# Designing a minibinder against a putative gamma-glutamylcyclotransferase

The target is a putative gamma-glutamylcyclotransferase from bacteria. Its site is built largely from loops, flanked by helices and strands, and mixes aromatic side chains with charged groups and exposed backbone.

Target sequence: MERLFVYGTLAPGRSNHYVLEDISGNWEAATLTAYMLDEGWGLEQGFPGIVPSDEGKEVRGSVFSSDHLSEYWSMIDEFEGSDYQRVLVQVRIESDEVIEAYVYALAT

The starting minibinder, 78 residues long: GAAELARRFQDALRAARTEAGVRRAIADFNAARRAGPILSFTEEQKEDTIEVAREVMEENGIDNPELFQEVEDLLIRH

Predicted structure:
Amino acid sequence: MERLFVYGTLAPGRSNHYVLEDISGNWEAATLTAYMLDEGWGLEQGFPGIVPSDEGKEVRGSVFSSDHLSEYWSMIDEFEGSDYQRVLVQVRIESDEVIEAYVYALAT
Amino acid sequence: GAAELARRFQDALRAARTEAGVRRAIADFNAARRAGPILSFTEEQKEDTIEVAREVMEENGIDNPELFQEVEDLLIRH
């Protein structure tokens, strides 16, 4: 069982969710703590995203849990592109439980 | 491939004169990218496309922030 936290358009009902639609799994609401660099797409700052940090703020999103994610990581990594990196973080689900999930964060 | 699709989307956006034209370009882009294998766009292709949408909407007096956000959501936000 692997998990992916999304905070943007990969989420159900959003414009890029089709990338994940064929992967069997379950969705649930979650939060993580990160700096959110929401530049939109500003000319000076490149692409929006997060930098996970205990000193950041609550970022709302969704966790996708699946036994099949290992088969798709290369495709999802390519979709996200080289400005993002997949890292393992702790997220809080609605039950107040803390679980591990991957997230695409701004690459360093 | 992805480069040809990005170029066609940009060309369709540049040809748009109205909000309806922009929406048609988006619909055609979505139909094409959903019909085949998952395409990966480079960050330059994403940035260029968003700049084209911004320029077209400004040049034609299309004041619709939600429509511009729709273009951004296709390309940058995840």
């Amino acid at each position: 069982m692997e998990r992916l936290f999304v905070y943007g358009t990969l989420a159900p009902g959003r414009s890029n969710h089709y990338v994940l639609e064929d992967i069997s799994g379950n969705w649930e609401a979650a939060t993580l703590t990160a700096y959110m660099l929401d530049e939109g797409w500003g000319l000076e700052q490149g692409f929006p995203g997060i930098v996970p940090s205990d000193e950041g703020k609550e970022v709302r999103g969704s966790v996708f849990s699946s036994d099949h994610l290992s088969e798709y990581w290369s495709m999802i990594d390519e979709f996200e592109g080289s400005d993002y990196q997949r890292v393992l973080v702790q997220v809080r689900i609605e039950s107040d439980e803390v679980i591990e999930a991957y997230v695409y964060a701004l690459a360093t | 491939g992805a480069a040809e699709l990005a170029r066609r989307f940009q060309d369709a956006l540049r040809a748009a004169r109205t909000e309806a034209g922009v929406r048609r370009a988006i619909a055609d882009f979505n139909a094409a990218r959903r019909a085949g294998p998952i395409l990966s766009f480079t960050e330059e292709q994403k940035e260029d496309t968003i700049e084209v949408a911004r320029e077209v909407m400004e040049e034609n007096g299309i004041d619709n922030p939600e429509l511009f956000q729709e273009v951004e959501d296709l390309l940058i936000r995840h």

All structures and binding effects described here are inferred by computation rather than observed in experiments. Each variant is compared with its parent, the best design up to that point, and mutations always refer to the binder.

1. What does Ile38Val/Glu72Ile do to the starting design? The variant is predicted to bind about as well, and the parent stays. It shortens a hydrophobic loop residue and replaces an acid in helix 4 with a branched hydrocarbon. Neither design can be placed reliably on the target, so there are no contacts to interpret.

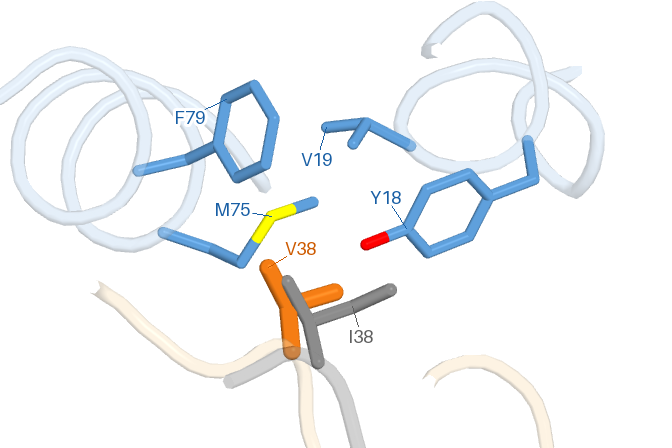
Ile38Val near target Tyr18, Val19, Met75 and Phe79, with the old side chain gray, the new one orange and target residues blue. Only one of the repeated predictions is pictured each time, with dashes for its possible hydrogen bonds; the text goes by what most predictions agree on, which may be fewer bonds.

2. How does Arg33Ser/Glu72Val fare? It is predicted to bind worse and is set aside. Helix 2 loses a long, positive side chain and helix 4 a negative one. With the binding geometry uncertain both before and after, the loss cannot be traced to a contact or to either mutation.

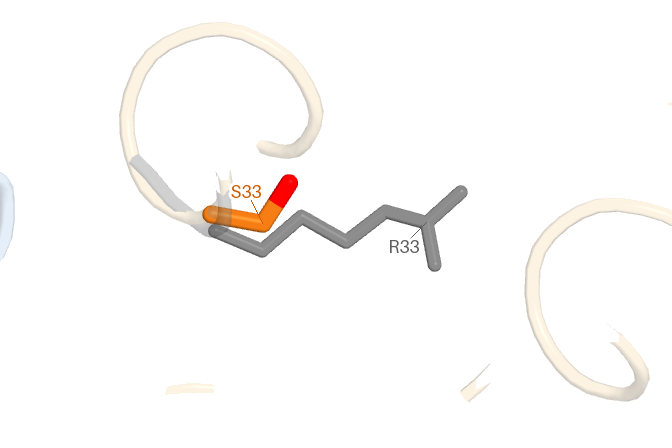
Arg33Ser, with the old binder laid onto the new pose and no target residue near enough to draw.

3. What follows from Glu47Val/Arg77Pro? This variant is predicted to bind far better and becomes the parent. The binder now takes a well-defined position on the target. Val47, in helix 3, rests against target Gly42, Leu43 and Phe47, a nonpolar patch that plausibly suits valine better than a carboxylate. Pro77, in the C-terminal loop, sits against target Phe79, Glu80 and Tyr84, where its compact ring may both fit the aromatic surfaces and stiffen the tail. The gain belongs to the pair, since neither is tested alone.

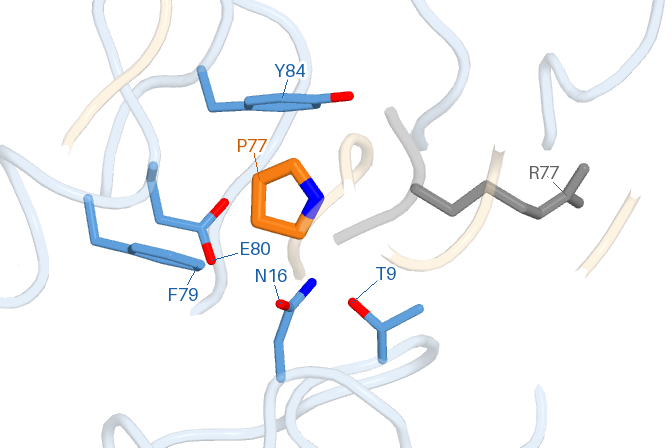
Arg77Pro among target Thr9, Asn16, Phe79, Glu80 and Tyr84, with the old binder laid onto the new pose.

4. What is the effect of Arg33Lys/Glu72Ser? Predicted binding is worse, so the parent stands. Binder Arg33 hydrogen-bonds to target Asn16 and the backbone of Ser15 while lying against Tyr18; lysine keeps all but the Ser15 bond. Binder Glu72 leans on target Trp41, a contact the shorter serine does not hold. Elsewhere, binder Lys46 gains a salt bridge to target Asp83, but binder Ile38, Ser40 and Glu43 lose their packing with target Val19, Glu78 and Leu43, respectively. These scattered losses may outweigh the new bridge.

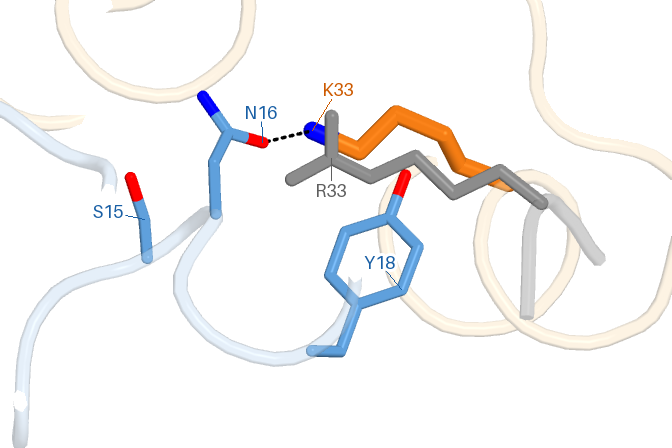
Arg33Lys beside target Ser15, Asn16 and Tyr18.

5. What happens with Pro77Leu alone? The variant is predicted to bind worse, and proline is kept. Leucine still meets target Phe79 and Glu80, but trades Tyr84 for Asn16. Hydrophobicity alone therefore seems insufficient in this part of the tail. Proline's advantage may lie in its contact with the tyrosine ring, its restriction of the backbone, or both.

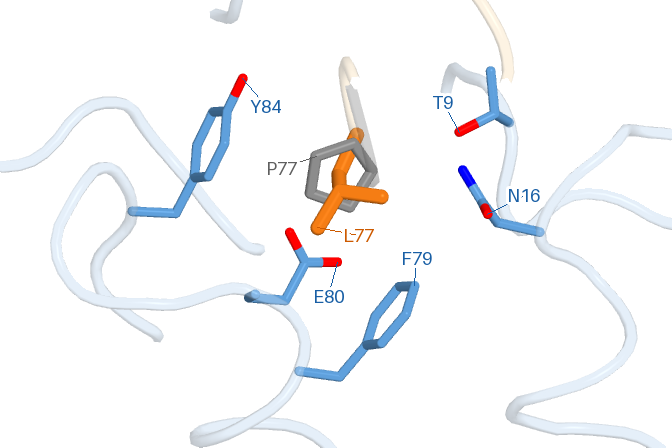
Pro77Leu among target Thr9, Asn16, Phe79, Glu80 and Tyr84.

6. How does Ile76Trp compare? It is predicted to bind worse and is dropped. In the tail, Ile76 nestles against target Trp41 and Pro48 while its backbone hydrogen-bonds to Thr9. Tryptophan keeps Pro48 and reaches target Phe47 and Tyr84, but gives up Trp41 and the Thr9 bond. Although new contacts form elsewhere, binder Arg33 and Ser40 lose their bonds to the target backbone at Ser15 and Glu78. The bulky indole appears to shift the interface around it.

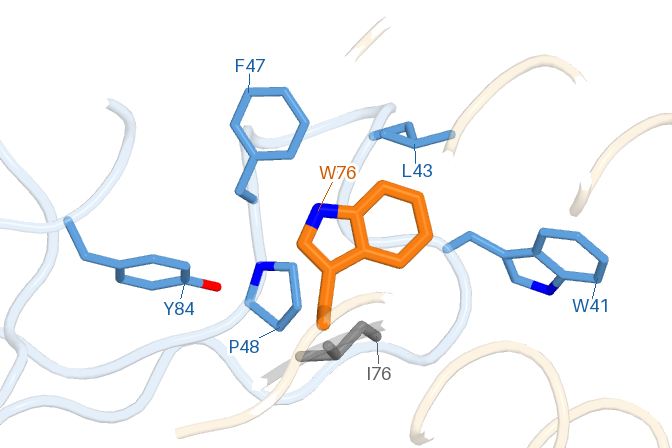
Ile76Trp with target Trp41, Leu43, Phe47, Pro48 and Tyr84.

7. What comes of Ser40Thr/Glu44Thr? Predicted binding is essentially unchanged, and the parent is retained. Loop residue Ser40 touches target Glu78 and hydrogen-bonds to its backbone; threonine loses the bond but adds contact with target Phe79. In helix 3, Glu44 only grazes target Leu43, Thr44 has no lasting partner, and neighboring Glu43 also slips off that leucine. Small gains and losses may cancel, or these contacts may matter little.

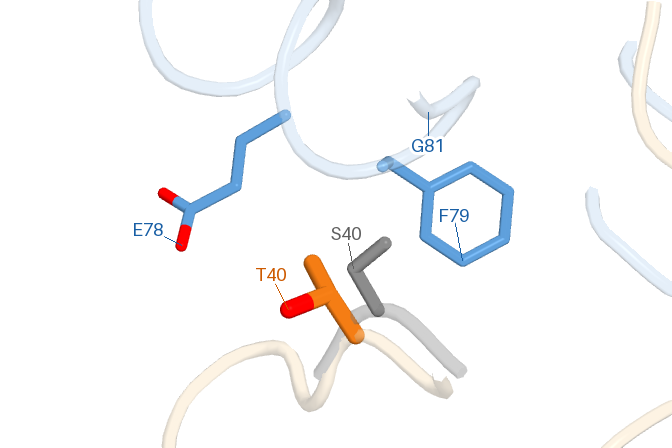
Ser40Thr beside target Glu78, Phe79 and Gly81.

8. Where does Arg33Met/Leu74Arg lead? The variant is predicted to bind far worse and is discarded. Methionine cannot reproduce arginine's hydrogen bonds to target Ser15 and Asn16, and it only brushes Tyr18. In helix 4, Leu74 lightly touches target Ser15 and Asn16, whereas Arg74 presses against Ser15 without forming a salt bridge. An unpaired charge beside this loop could be costly, though this comparison cannot separate the two mutations.

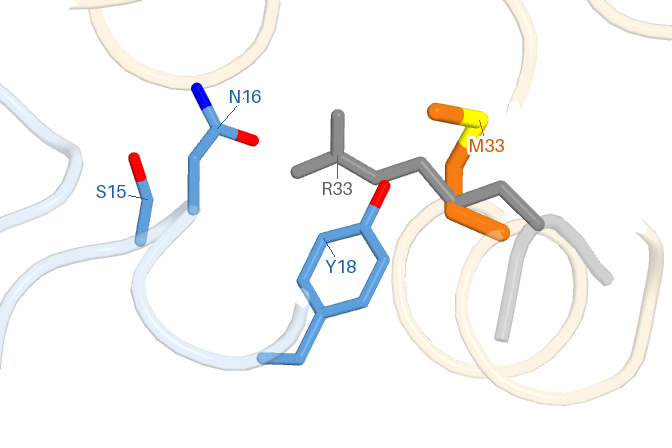
Arg33Met beside target Ser15, Asn16 and Tyr18.

9. What does Ile38Met/Ile76Asp do? It is predicted to bind far worse, leaving the parent in place. Met38 covers the same hydrophobic target patch as isoleucine: Tyr18, Val19, Met75 and Phe79. Asp76 retains the backbone bond to target Thr9 and contact with Trp41 but loses Pro48, while binder Arg33 comes away from target Ser15 and Tyr18. Stripping water from a carboxylate in a nonpolar spot is a likely penalty, although methionine may contribute too.

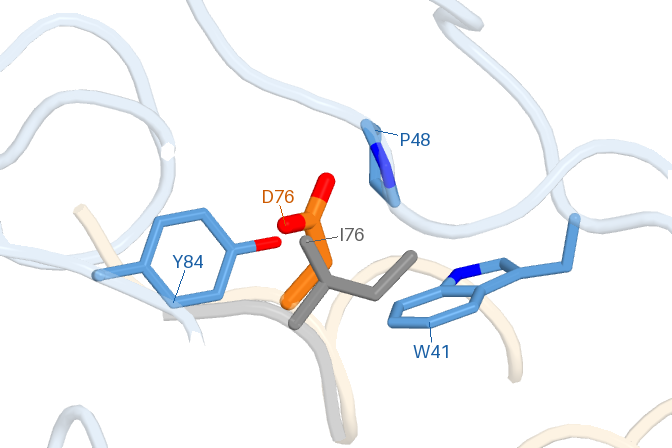
Ile76Asp with target Trp41, Pro48 and Tyr84.

10. How does Arg33Lys/Glu72Ala turn out? The model predicts worse binding, and neither mutation is kept. Lys33 again misses the backbone of target Ser15, and alanine, like serine, loses the contact between binder position 72 and target Trp41. A salt bridge from binder Lys46 to target Asp83 and a hydrogen bond from binder His78 to target Tyr84 apparently fail to compensate. Both lysine variants also remove Glu72, so either position could be responsible.

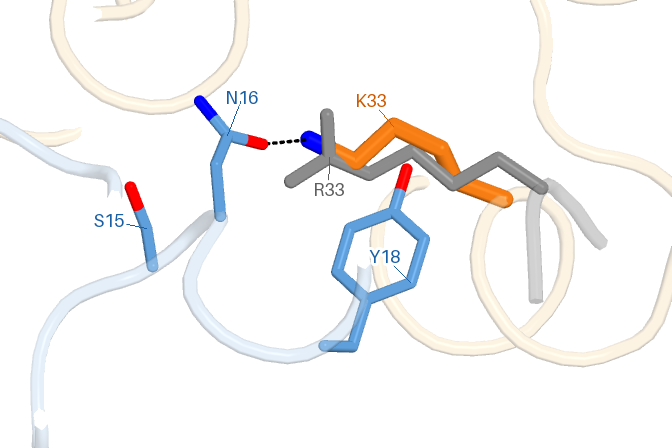
Arg33Lys with target Ser15, Asn16 and Tyr18.

11. What is the result of Pro77His/His78Ile? This variant is predicted to bind far worse and is not carried forward. In the parent, terminal His78 pairs its backbone with that of target Tyr7 and Gly8 and lies against Tyr7 and Tyr84. Its side chain hydrogen-bonds to the backbone of target Pro48, and its own backbone bonds to target Glu80. The variant has no dependable placement. Removing both the rigid proline and the polar ring at the terminus probably unseats a closely fitted tail.

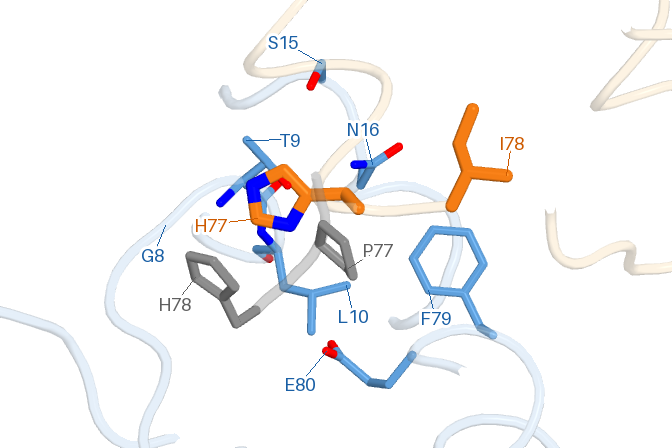
Pro77His/His78Ile laid onto the parent's pose, near target Gly8, Thr9, Asn16, Phe79 and Glu80.

12. What about Asp73Thr/Ile76Val? Binding is predicted to be worse, so the parent remains. Asp73, in helix 4, forms a salt bridge with target Arg14, touches Thr9, and bonds through its backbone to Ser15 and Asn16. Neutral threonine loses the bridge and makes only glancing contacts. Val76 preserves isoleucine's partners and adds a backbone bond to target Asn16. This points to the missing aspartate as the likelier cause, without isolating it.

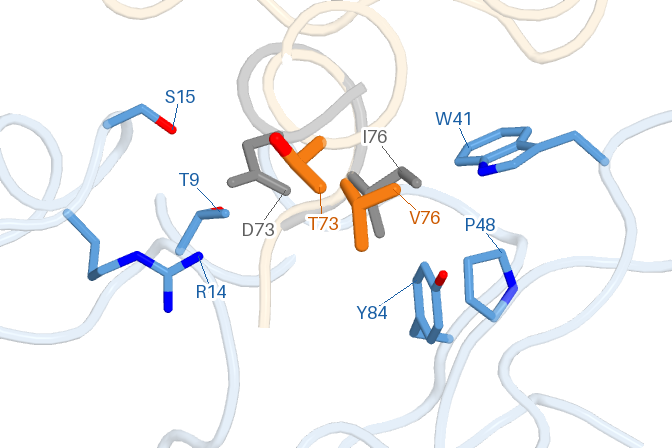
Asp73Thr/Ile76Val with target Thr9, Arg14, Ser15, Trp41, Pro48 and Tyr84.

13. What does Arg33Tyr do by itself? It is predicted to bind far worse and is rejected. The parent's arginine reaches from helix 2 to target Ser15, Asn16 and Tyr18, but with tyrosine the complex can no longer be modelled with confidence. A broad, rigid ring may not fit where a flexible chain can bend, though no contacts are available to confirm this.

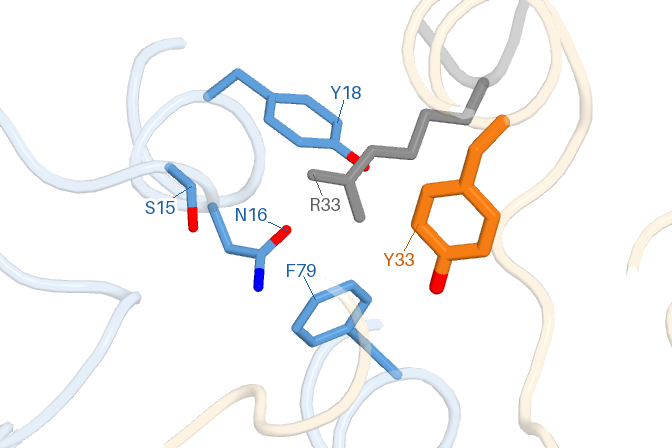
Arg33Tyr near target Ser15, Asn16, Tyr18 and Phe79.

14. What does Arg33Ala do by itself? It is predicted to bind better and becomes the parent. Alanine gives up the hydrogen bonds to target Ser15 and Asn16 and scarcely reaches Tyr18, while binder Lys46 loses contact with target Phe47. The contacts do not explain the gain; alanine's strong helix preference and small size might. Arginine's bonds thus look dispensable, which suggests that the accompanying mutations at binder positions 72 and 74 contributed to the earlier losses.

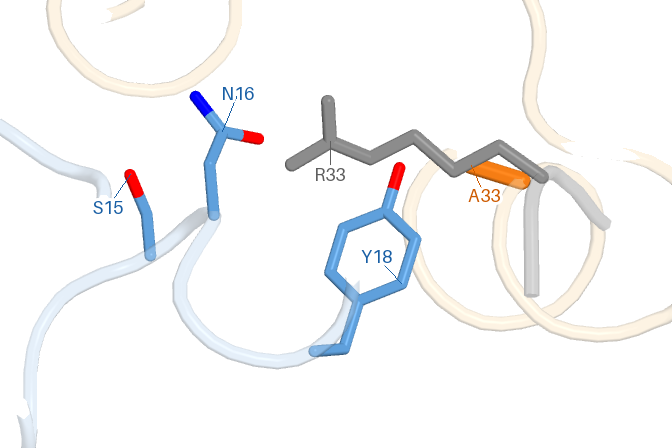
Arg33Ala beside target Ser15, Asn16 and Tyr18.

15. How does Ile38Val/His78Ser fare? The prediction is far worse binding, and the Ala33 parent stays. The variant has no trustworthy position on the target. Valine offers less surface to the patch around target Val19 and Met75, while serine lacks the ring that histidine sets against target Tyr7 and Tyr84. Both variants that replace His78 lose a defined pose, which implicates this residue, although each carries another mutation.

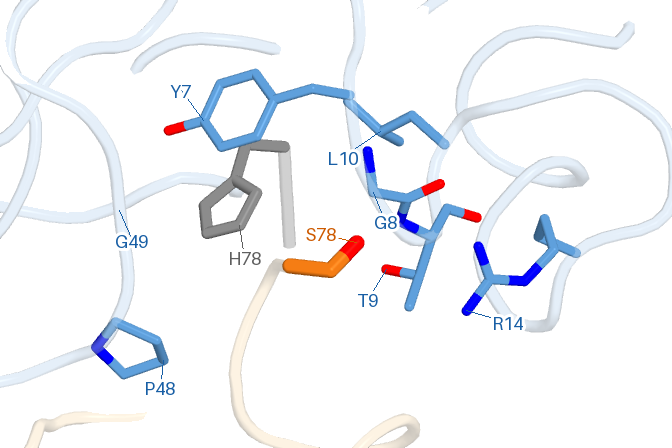
His78Ser laid onto the parent's pose, near target Tyr7, Gly8, Thr9, Pro48 and Gly49.

16. What is the effect of Ala33Arg/Glu43Arg? The variant is predicted to bind better and takes over as parent. In helix 3, Glu43 holds a negative charge close to target Asp83. Arg43 turns that repulsion into a salt bridge, keeps the packing against target Leu43 and Phe47, and hydrogen-bonds to the Leu43 backbone. Arg33 recovers its former contacts, and binder Lys46 returns to target Phe47. Because arginine at 33 ranks below alanine when compared alone, the charge reversal at 43 is the probable source of the gain.

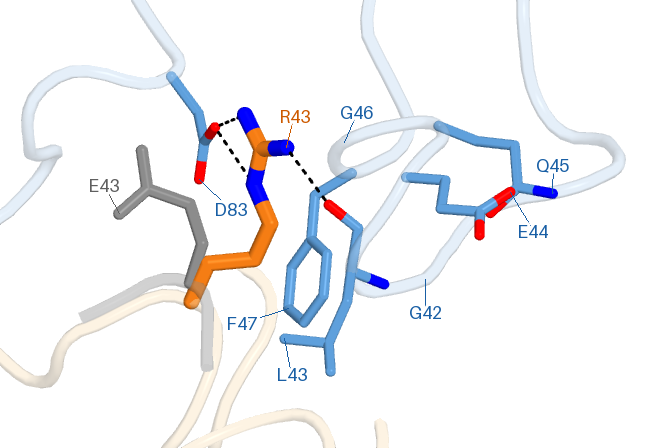
Glu43Arg with target Leu43, Phe47, Asp83 and nearby loop residues.

17. What follows from Arg34Lys/Ser40Ala? This variant is predicted to bind better, and both mutations are kept. In helix 2, Lys34 lies against target Tyr18 as arginine does. Loop residue Ala40 still touches target Glu78 but has no hydroxyl to bond with its backbone. No new contact accounts for the improvement, and neither mutation is isolated. Together with the Thr40 variant, the result suggests that this hydrogen bond is not required.

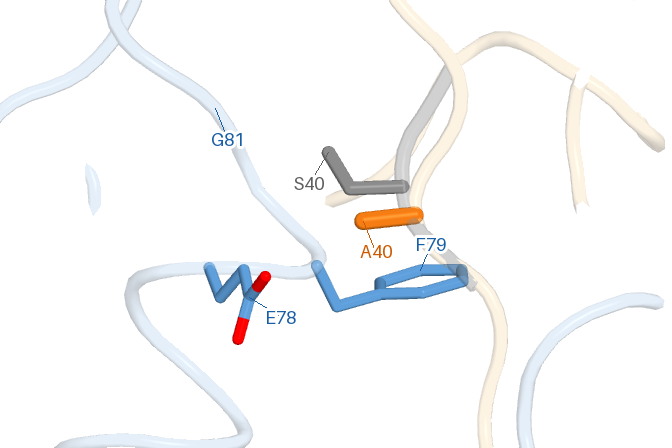
Ser40Ala beside target Glu78, Phe79 and Gly81.

The best design overall is this last variant, which differs from the start by Arg34Lys/Ser40Ala/Glu43Arg/Glu47Val/Arg77Pro. It is predicted to bind far better than the start, with a confidently modelled interface.

Final sequence: GAAELARRFQDALRAARTEAGVRRAIADFNAARKAGPILAFTREQKVDTIEVAREVMEENGIDNPELFQEVEDLLIPH

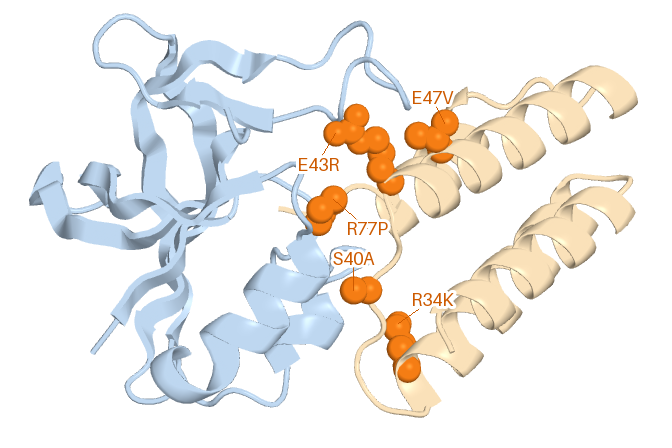
The whole final complex, with the target pale blue, the binder pale orange and side chains that differ from the start as orange spheres.

Against this target, the predictions favor a closely fitted C-terminal tail: a medium-sized hydrophobic residue such as Ile76 against target Trp41 and Pro48, Pro77 against target Phe79 and Tyr84, and His78 bonding to the target backbone. They also favor complementary charges, with binder Asp73 facing target Arg14 and binder Arg43 facing target Asp83. Around these, the best design places nonpolar Val47 on target Leu43 and Phe47, Ile38 on target Tyr18, Val19 and Met75, and the long side chain of Glu72 on target Trp41. Many of these preferences rest on paired mutations and remain tentative.

Not every hydrogen bond needs preserving, as alanine is compatible with good predicted binding at binder positions 33 and 40. The predictions argue most directly against tyrosine at 33, tryptophan at 76 and leucine at 77. With less certainty about the individual cause, they also disfavor acids at binder positions 43, 47 and 76, arginine at 74, and replacing Glu72, Asp73 or His78.